The target is a bacterial plasmid stabilization protein: MTYQLQFTDIALANLKKYPVKDQSLILGKTEQLADQPLQKSNVKRLVDFDVSYRLRAGNYRIFFERDDTLKIIDIIDILPRDRAYQRNR

The starting binder is a nanobody of 119 residues: QVQLQESGGGLVQSGGSLRLSCAASRNISSLSAVGWYRQAPGNQRELVASIFSFGIELYVDSVKGRFTISRDIAENTVYLQMNSLNPEDTAVYYCKGERFRGDDTYDYWGKGTQVTVSS

Here is the predicted structure of the unmutated complex.
């Protein structure tokens, strides 16, 4: 069952800064996530972090929340791998 | 299976405008993304613009500000409005639809429509 996808303003602003090839990859991965949110290999549950999940998309990390009752995926932020886990940034 | 049909190509002078249409045989909202690609002679097919199911639009730098992608769910059609055309825009333009089914991606291509921009 397909989830509804939504993006925070911060996630969209960051996405638009990246090369168009990377934007295409990232958006494709978010569409795949919304179609099958339980895909294991690219998704990791985060512990002791302000966002519950991350999805790998090449050199980027997509941080998201998932509401299985409402069938919503909320894309919180999209960051390059090198910046993805920095506190308070 | 989704079939895509492009229309709206033609010959136009530099500075002119064209609007391409991509009509889908089935409900276009079932596609994860619909995009326009172009191929000039001797070159690889390249992305021009895409619109994703959530309405996010993507443009390559060479067309930003000149081209606008849009979709009309009721008409089952995706459009590419091309303004301020120049000879470097001359190519065959292809519509591509993508659908995700789990780990599988299904690609659907139109047959293409020629756009020729004279100086």
């Amino acid at each position: 069952m397909t989830y509804q996808l939504q993006f925070t303003d911060i996630a969209l602003a960051n996405l638009k800064k990246y090369p168009v090839k990377d934007q295409s990859l990232i958006l494709g991965k978010t569409e795949q996530l919304a179609d099958q949110p339980l895909q294991k290999s690219n998704v990791k549950r985060l512990v002791d972090f302000d966002v519950s999940y991350r999805l790998r998309a090449g050199n980027y990390r997509i941080f998201f929340e998932r509401d299985d009752t409402l069938k919503i995926i909320d894309i919180i932020d999209i960051l390059p791998r090198d910046r993805a886990y920095q506190r308070n940034r | 299976q989704v079939q895509l049909q492009e229309s709206g190509g033609g010959l136009v002078q530099s500075g002119g405008s064209l609007r391409l249409s991509c009509a889908a045989s089935r409900n276009i909202s079932s596609l994860s993304a619909v995009g326009w690609y172009r191929q000039a002679p001797g070159n690889q097919r390249e992305l021009v613009a895409s619109i994703f199911s959530f309405g996010i639009e993507l443009y390559v730098d060479s067309v930003k500000g000149r081209f606008t992608i849009s979709r009309d769910i009721a008409e089952n059609t995706v459009y590419l409005q091309m303004n301020s055309l120049n000879p470097e825009d001359t190519a065959v333009y292809y519509c591509k639809g993508e659908r995700f089914r789990g780990d599988d991606t299904y690609d659907y291509w139109g047959k293409g429509t020629q756009v020729t921009v004279s100086s």

The site centers on a helical stretch of the target from V20 to D35, flanked by L12 and K16, the strand residues L5 and F7, and a loop carrying Q36 and Q39. Numbering runs sequentially along each chain, without an antibody scheme.

In the binder's CDR2, F52, F54 and I56 cover a greasy patch formed by the target's L5, F7, L12 and L27, with L58 lying further along the helix. The target's E31 meets S32 of CDR1 and hydrogen-bonds to S53 of CDR2, while CDR3 reaches from G28 to Q39. All structures and outcomes here are a model's predictions, plausible but untested by experiment.

## Step 1: F100R

F100R is predicted to bind far more weakly. The binder's F100 lies against the target's G28, E31 and Q32, and with arginine the model finds no reliable placement. Glycine leaves an open spot on a helix, which probably suits a flat ring better than a flexible, charged chain.

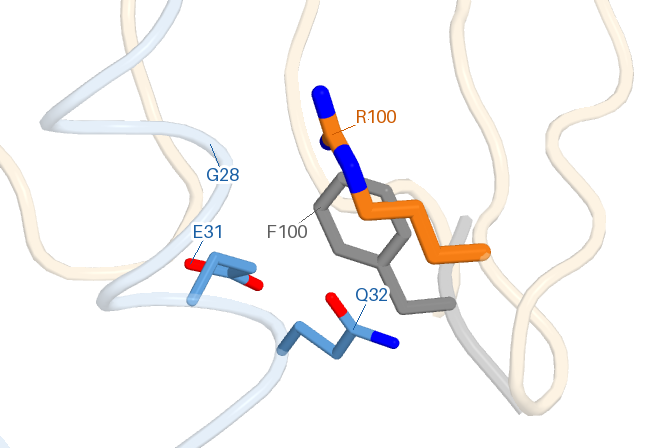
F100R beside the target's G28, E31 and Q32, with the old side chain gray, the new one orange and target residues blue. The close-ups each come from a single predicted structure, whose polar contacts are dashed; the text follows the consensus of the predictions, so the two can differ.

## Step 2: F52N, F54Y, Y59F

With F52N, F54Y and Y59F, predicted affinity falls. N52 hydrogen-bonds to the target's E31 but gives up the ring's packing on L27. Y54 bonds to the backbone of target Y3 and leaves F7, while position 59 only grazes V20 either way. The new polar contacts may not repay the lost hydrophobic ones, though no edit can be singled out.

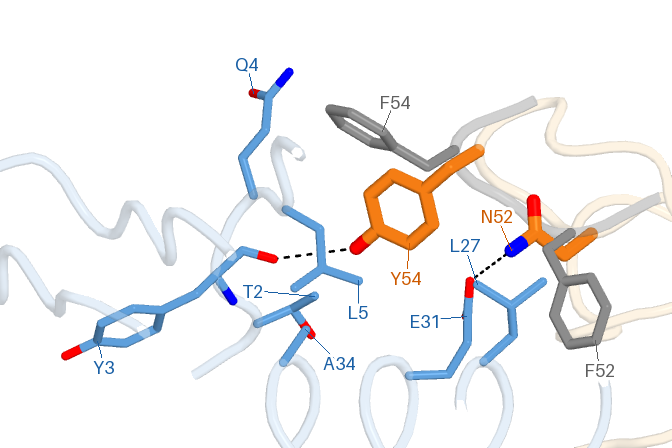
F54Y and F52N with the target's Y3, L5, L27 and E31.

## Step 3: L58A

L58A is expected to reduce affinity sharply. Leucine rests on the target's V20, Q23 and S24, and the alanine variant has no dependable pose. A methyl group is likely too short to cover this end of the helix.

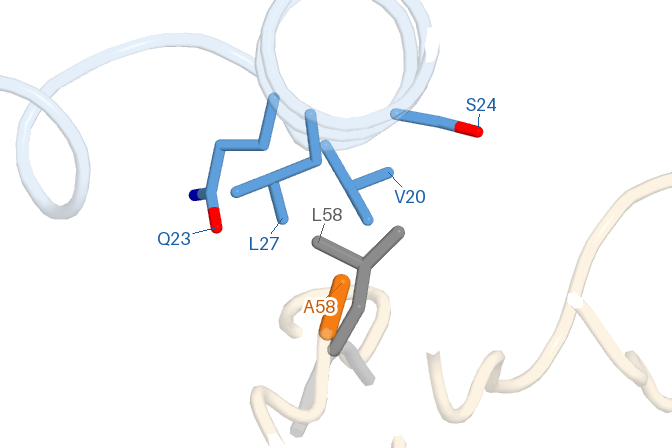
L58A near the target's V20, Q23, S24 and L27.

## Step 4: G102V

G102V scores above the starting sequence and becomes the working design. Glycine offers only a backbone hydrogen bond to the target's D35. Valine shifts that bond to Q36 and packs against Q36 and Q39, so the gain plausibly comes from having a side chain to meet the target's loop.

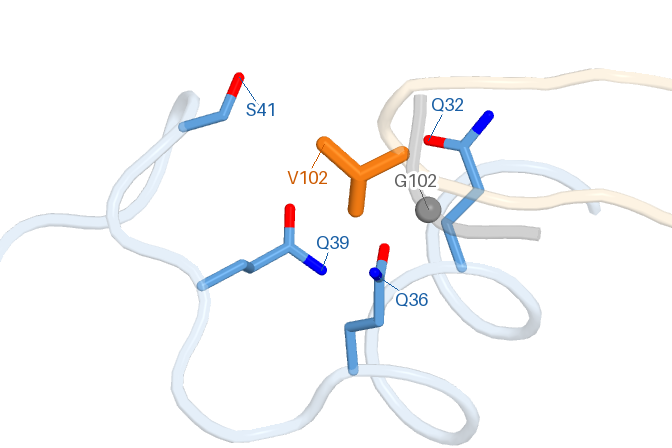
G102V with the target's Q32, Q36 and Q39, the old binder overlaid on the new pose.

## Step 5: F52H, I56M, L58Y

Combining F52H, I56M and L58Y is expected to give a much weaker binder. The original residues cover the target from F7 and L12 across L27 and E31 to Q23 and S24. A more polar ring, a more flexible chain and a bulkier group could each disturb that fit, but the pose is too uncertain to say which does.

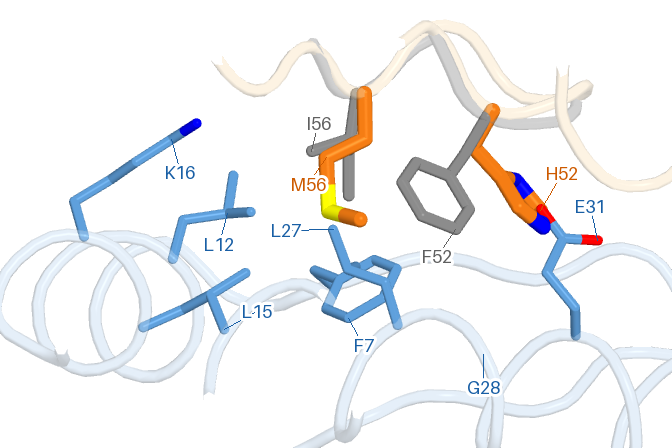
F52H and I56M by the target's F7, L12, L27 and E31, the variant overlaid on the earlier design's pose.

## Step 6: S53I

S53I scores far below the working design. The binder's S53 holds the target's E31 through both its backbone and its hydroxyl. No convincing complex forms with isoleucine, which probably crowds the carboxylate while denying it a side-chain hydrogen bond.

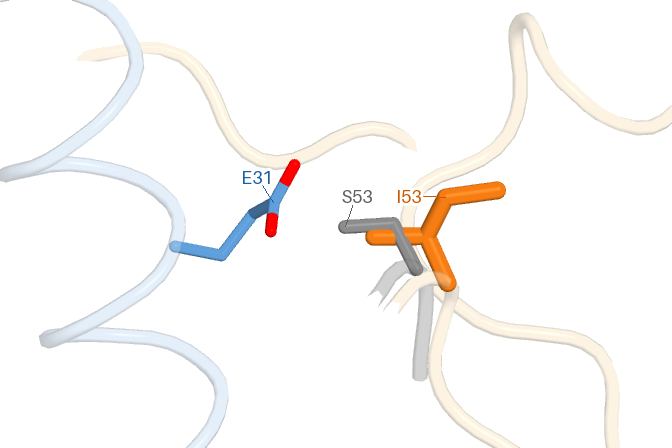
S53I next to the target's E31.

## Step 7: S32V

Predicted affinity falls steeply with S32V. The binder's S32 also sits against the target's E31, and the model cannot place the variant with confidence. Valine is only modestly larger, which suggests little tolerance for added nonpolar bulk beside this charge.

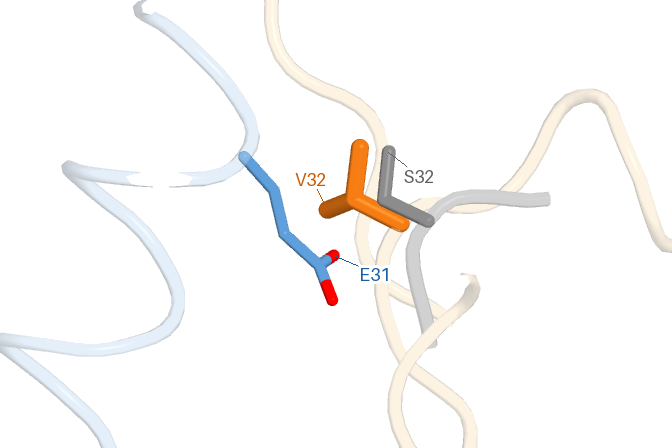
S32V next to the target's E31.

## Step 8: R101N

R101N is predicted to bind more weakly. Arginine only brushes the target's Q32, D35 and Q36, whereas asparagine hydrogen-bonds to Q36 and, through its backbone, to Q32. These contacts do not explain the decline, though losing a positive charge near D35 might.

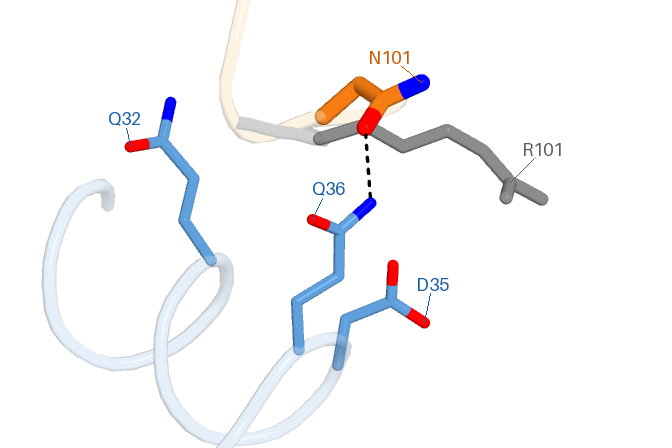
R101N among the target's Q32, D35 and Q36.

## Step 9: S53F, E57L, L58M

Together, S53F, E57L and L58M are expected to reduce affinity greatly. In the working design these positions bond to the target's E31, bond through the backbone to K16, and pack on Q23 and S24, respectively. The variant has no trustworthy pose. Losing the S53 hydroxyl again is a likely contributor, but the other edits cannot be cleared.

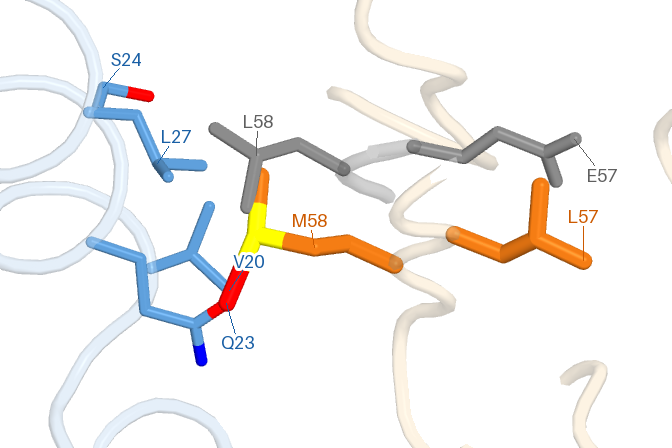
L58M and E57L with the target's V20, Q23, S24 and L27.

## Step 10: Y59E, F100D, R101H

The variant carrying Y59E, F100D and R101H scores far below the working design. D100 trades the ring's packing for a hydrogen bond to the target's Q32, H101 moves over to S24 and G28, and E59 stays peripheral. The binder's V102 also leaves Q36 for G28 and Q32. CDR3 appears to slide along the helix, and the added negative charge may sit poorly near the target's E31 and D35.

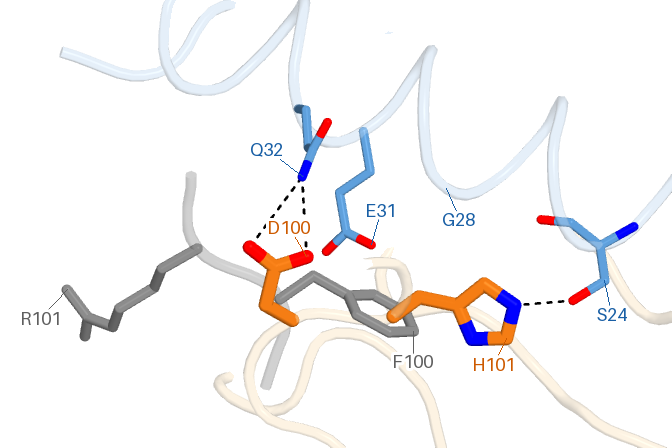
R101H and F100D with the target's S24, G28, E31 and Q32, the old binder overlaid on the new pose.

## Step 11: F54M

F54M is expected to enhance affinity, and it joins G102V in the working design. Just before this edit, the ring touches the target's L5, E31 and A34. Methionine keeps L5 and E31 and reaches F7 and L27, perhaps because a slender, flexible chain can follow the hydrophobic surface between strand and helix.

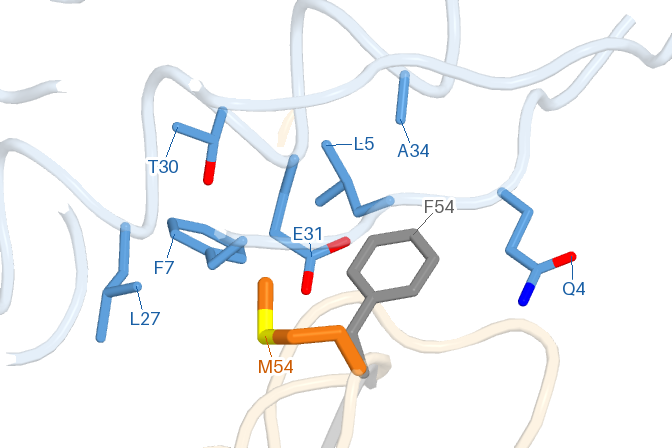
F54M with the target's L5, F7, L27, E31 and A34.

## Step 12: F100N

With F100N, the design is expected to be a weaker binder. Asparagine hydrogen-bonds to the target's Q32 and the backbone of G28, but no longer packs on G28 or E31. Nearby, the binder's R101 loses the salt bridge it now makes with D35, and V102 loses its bond to Q36. The ring may therefore both cover the helix and position its neighbors.

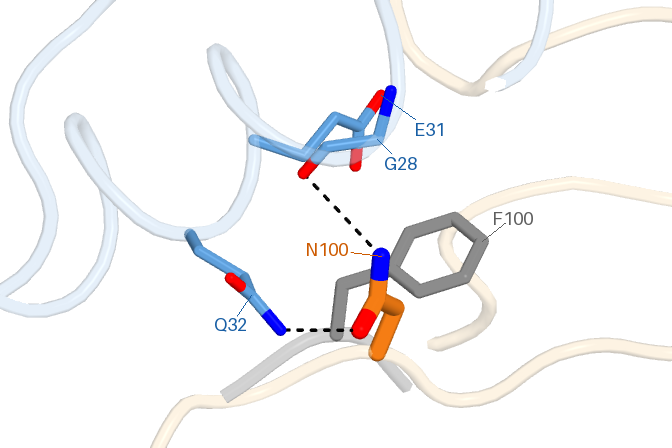
F100N beside the target's G28, E31 and Q32.

## Step 13: M54L

M54L scores below the working design. Leucine still packs on the target's L5 and F7 but misses L27 and E31. Both side chains are hydrophobic, so shape is the likelier cause: the shorter, branched leucine does not span from strand to helix.

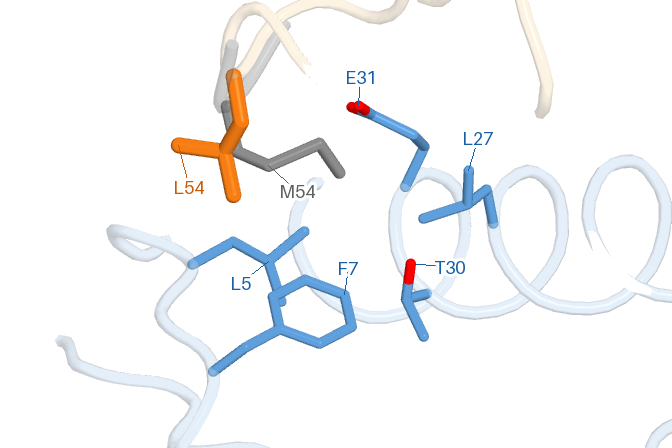
M54L with the target's L5, F7, L27 and E31.

## Step 14: S53D, M54T, I56L

S53D, M54T and I56L together are predicted to bind much more weakly. The model settles on no pose, so any explanation is tentative. Aspartate would put a negative charge beside the target's E31, threonine lacks methionine's reach, and leucine reshapes the side chain that meets F7, L12 and L27.

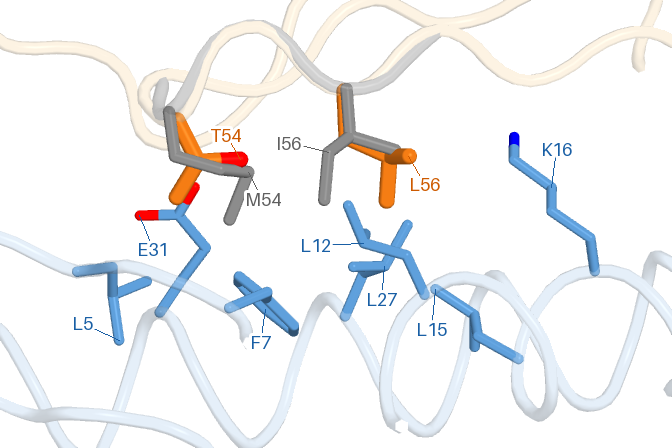
M54T and I56L by the target's L5, F7, L12 and L27, the variant overlaid on the earlier design's pose.

## Step 15: F100W, V102A, T105V

With F100W, V102A and T105V, predicted affinity rises, and all three enter the working design. W100 keeps a ring on the target's G28 and Q32, while A102 packs on D35 and Q36 and returns the backbone bond to D35. Position 105 hardly meets Q32 before or after. Elsewhere, the binder's F52 gains contact with S24, and S53 loses its backbone bond to E31. A broader ring paired with a smaller neighbor may fit well, but the credit cannot be divided.

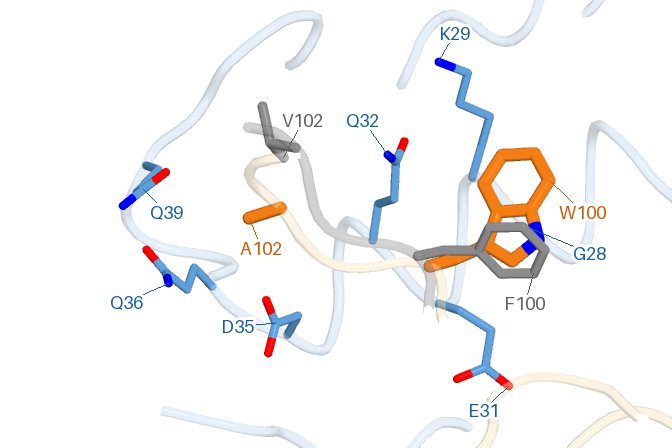
F100W and V102A with the target's G28, Q32, D35 and Q36.

## Step 16: S32M

S32M is expected to be a far weaker binder. Methionine reaches the target's D35 as well as E31, but the binder's I56 loses L12, R101 loses a backbone bond to Q32, and A102 stops packing on Q36. New backbone bonds from S53 and A102 apparently do not compensate. As with valine, extra bulk here seems to unsettle the wider interface.

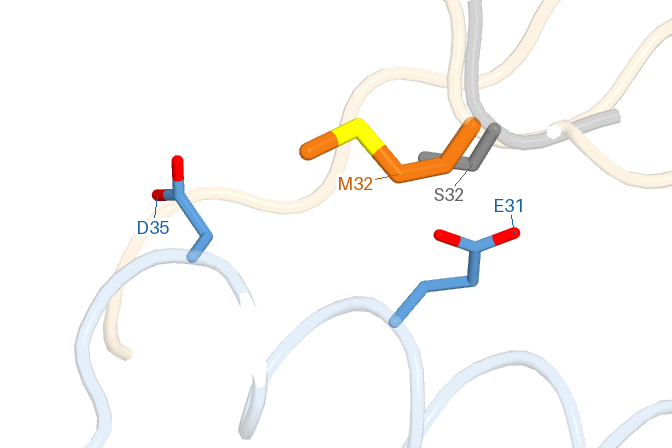
S32M beside the target's E31 and D35.

## What the predictions favor

The best design comes from step 15 and differs from the start by F54M, F100W, G102A and T105V. It has a confidently modelled interface and is predicted to bind far more tightly than the starting nanobody.

Its sequence is: QVQLQESGGGLVQSGGSLRLSCAASRNISSLSAVGWYRQAPGNQRELVASIFSMGIELYVDSVKGRFTISRDIAENTVYLQMNSLNPEDTAVYYCKGERWRADDVYDYWGKGTQVTVSS

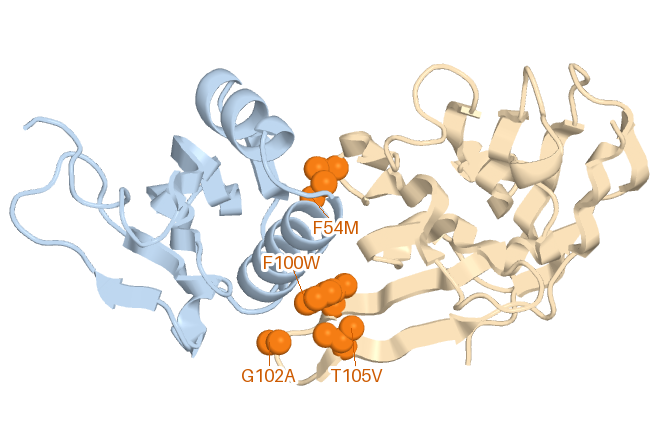
The final complex, with the target pale blue, the binder pale orange and side chains that differ from the start as orange spheres.

The predictions favor hydrophobic coverage from CDR2, with F52, M54 and I56 converging on the target's L27 and the latter two reaching F7. Methionine is preferred to phenylalanine or leucine at binder position 54, and position 58 needs more than alanine, with leucine covering V20, Q23, S24 and L27. The backbone of E57 adds a bond to the target's K16.

Around the target's E31, the model favors small serines at binder positions 32 and 53. In CDR3, it favors an aromatic ring at 100 over G28 and Q32, arginine at 101 near D35, and a small nonpolar side chain at 102 against Q36.

The changes to avoid are nonpolar bulk in place of either serine and polar or charged replacements for the ring at 100. On this target, extra hydrogen bonds at the expense of packing repeatedly accompany lower predicted affinity.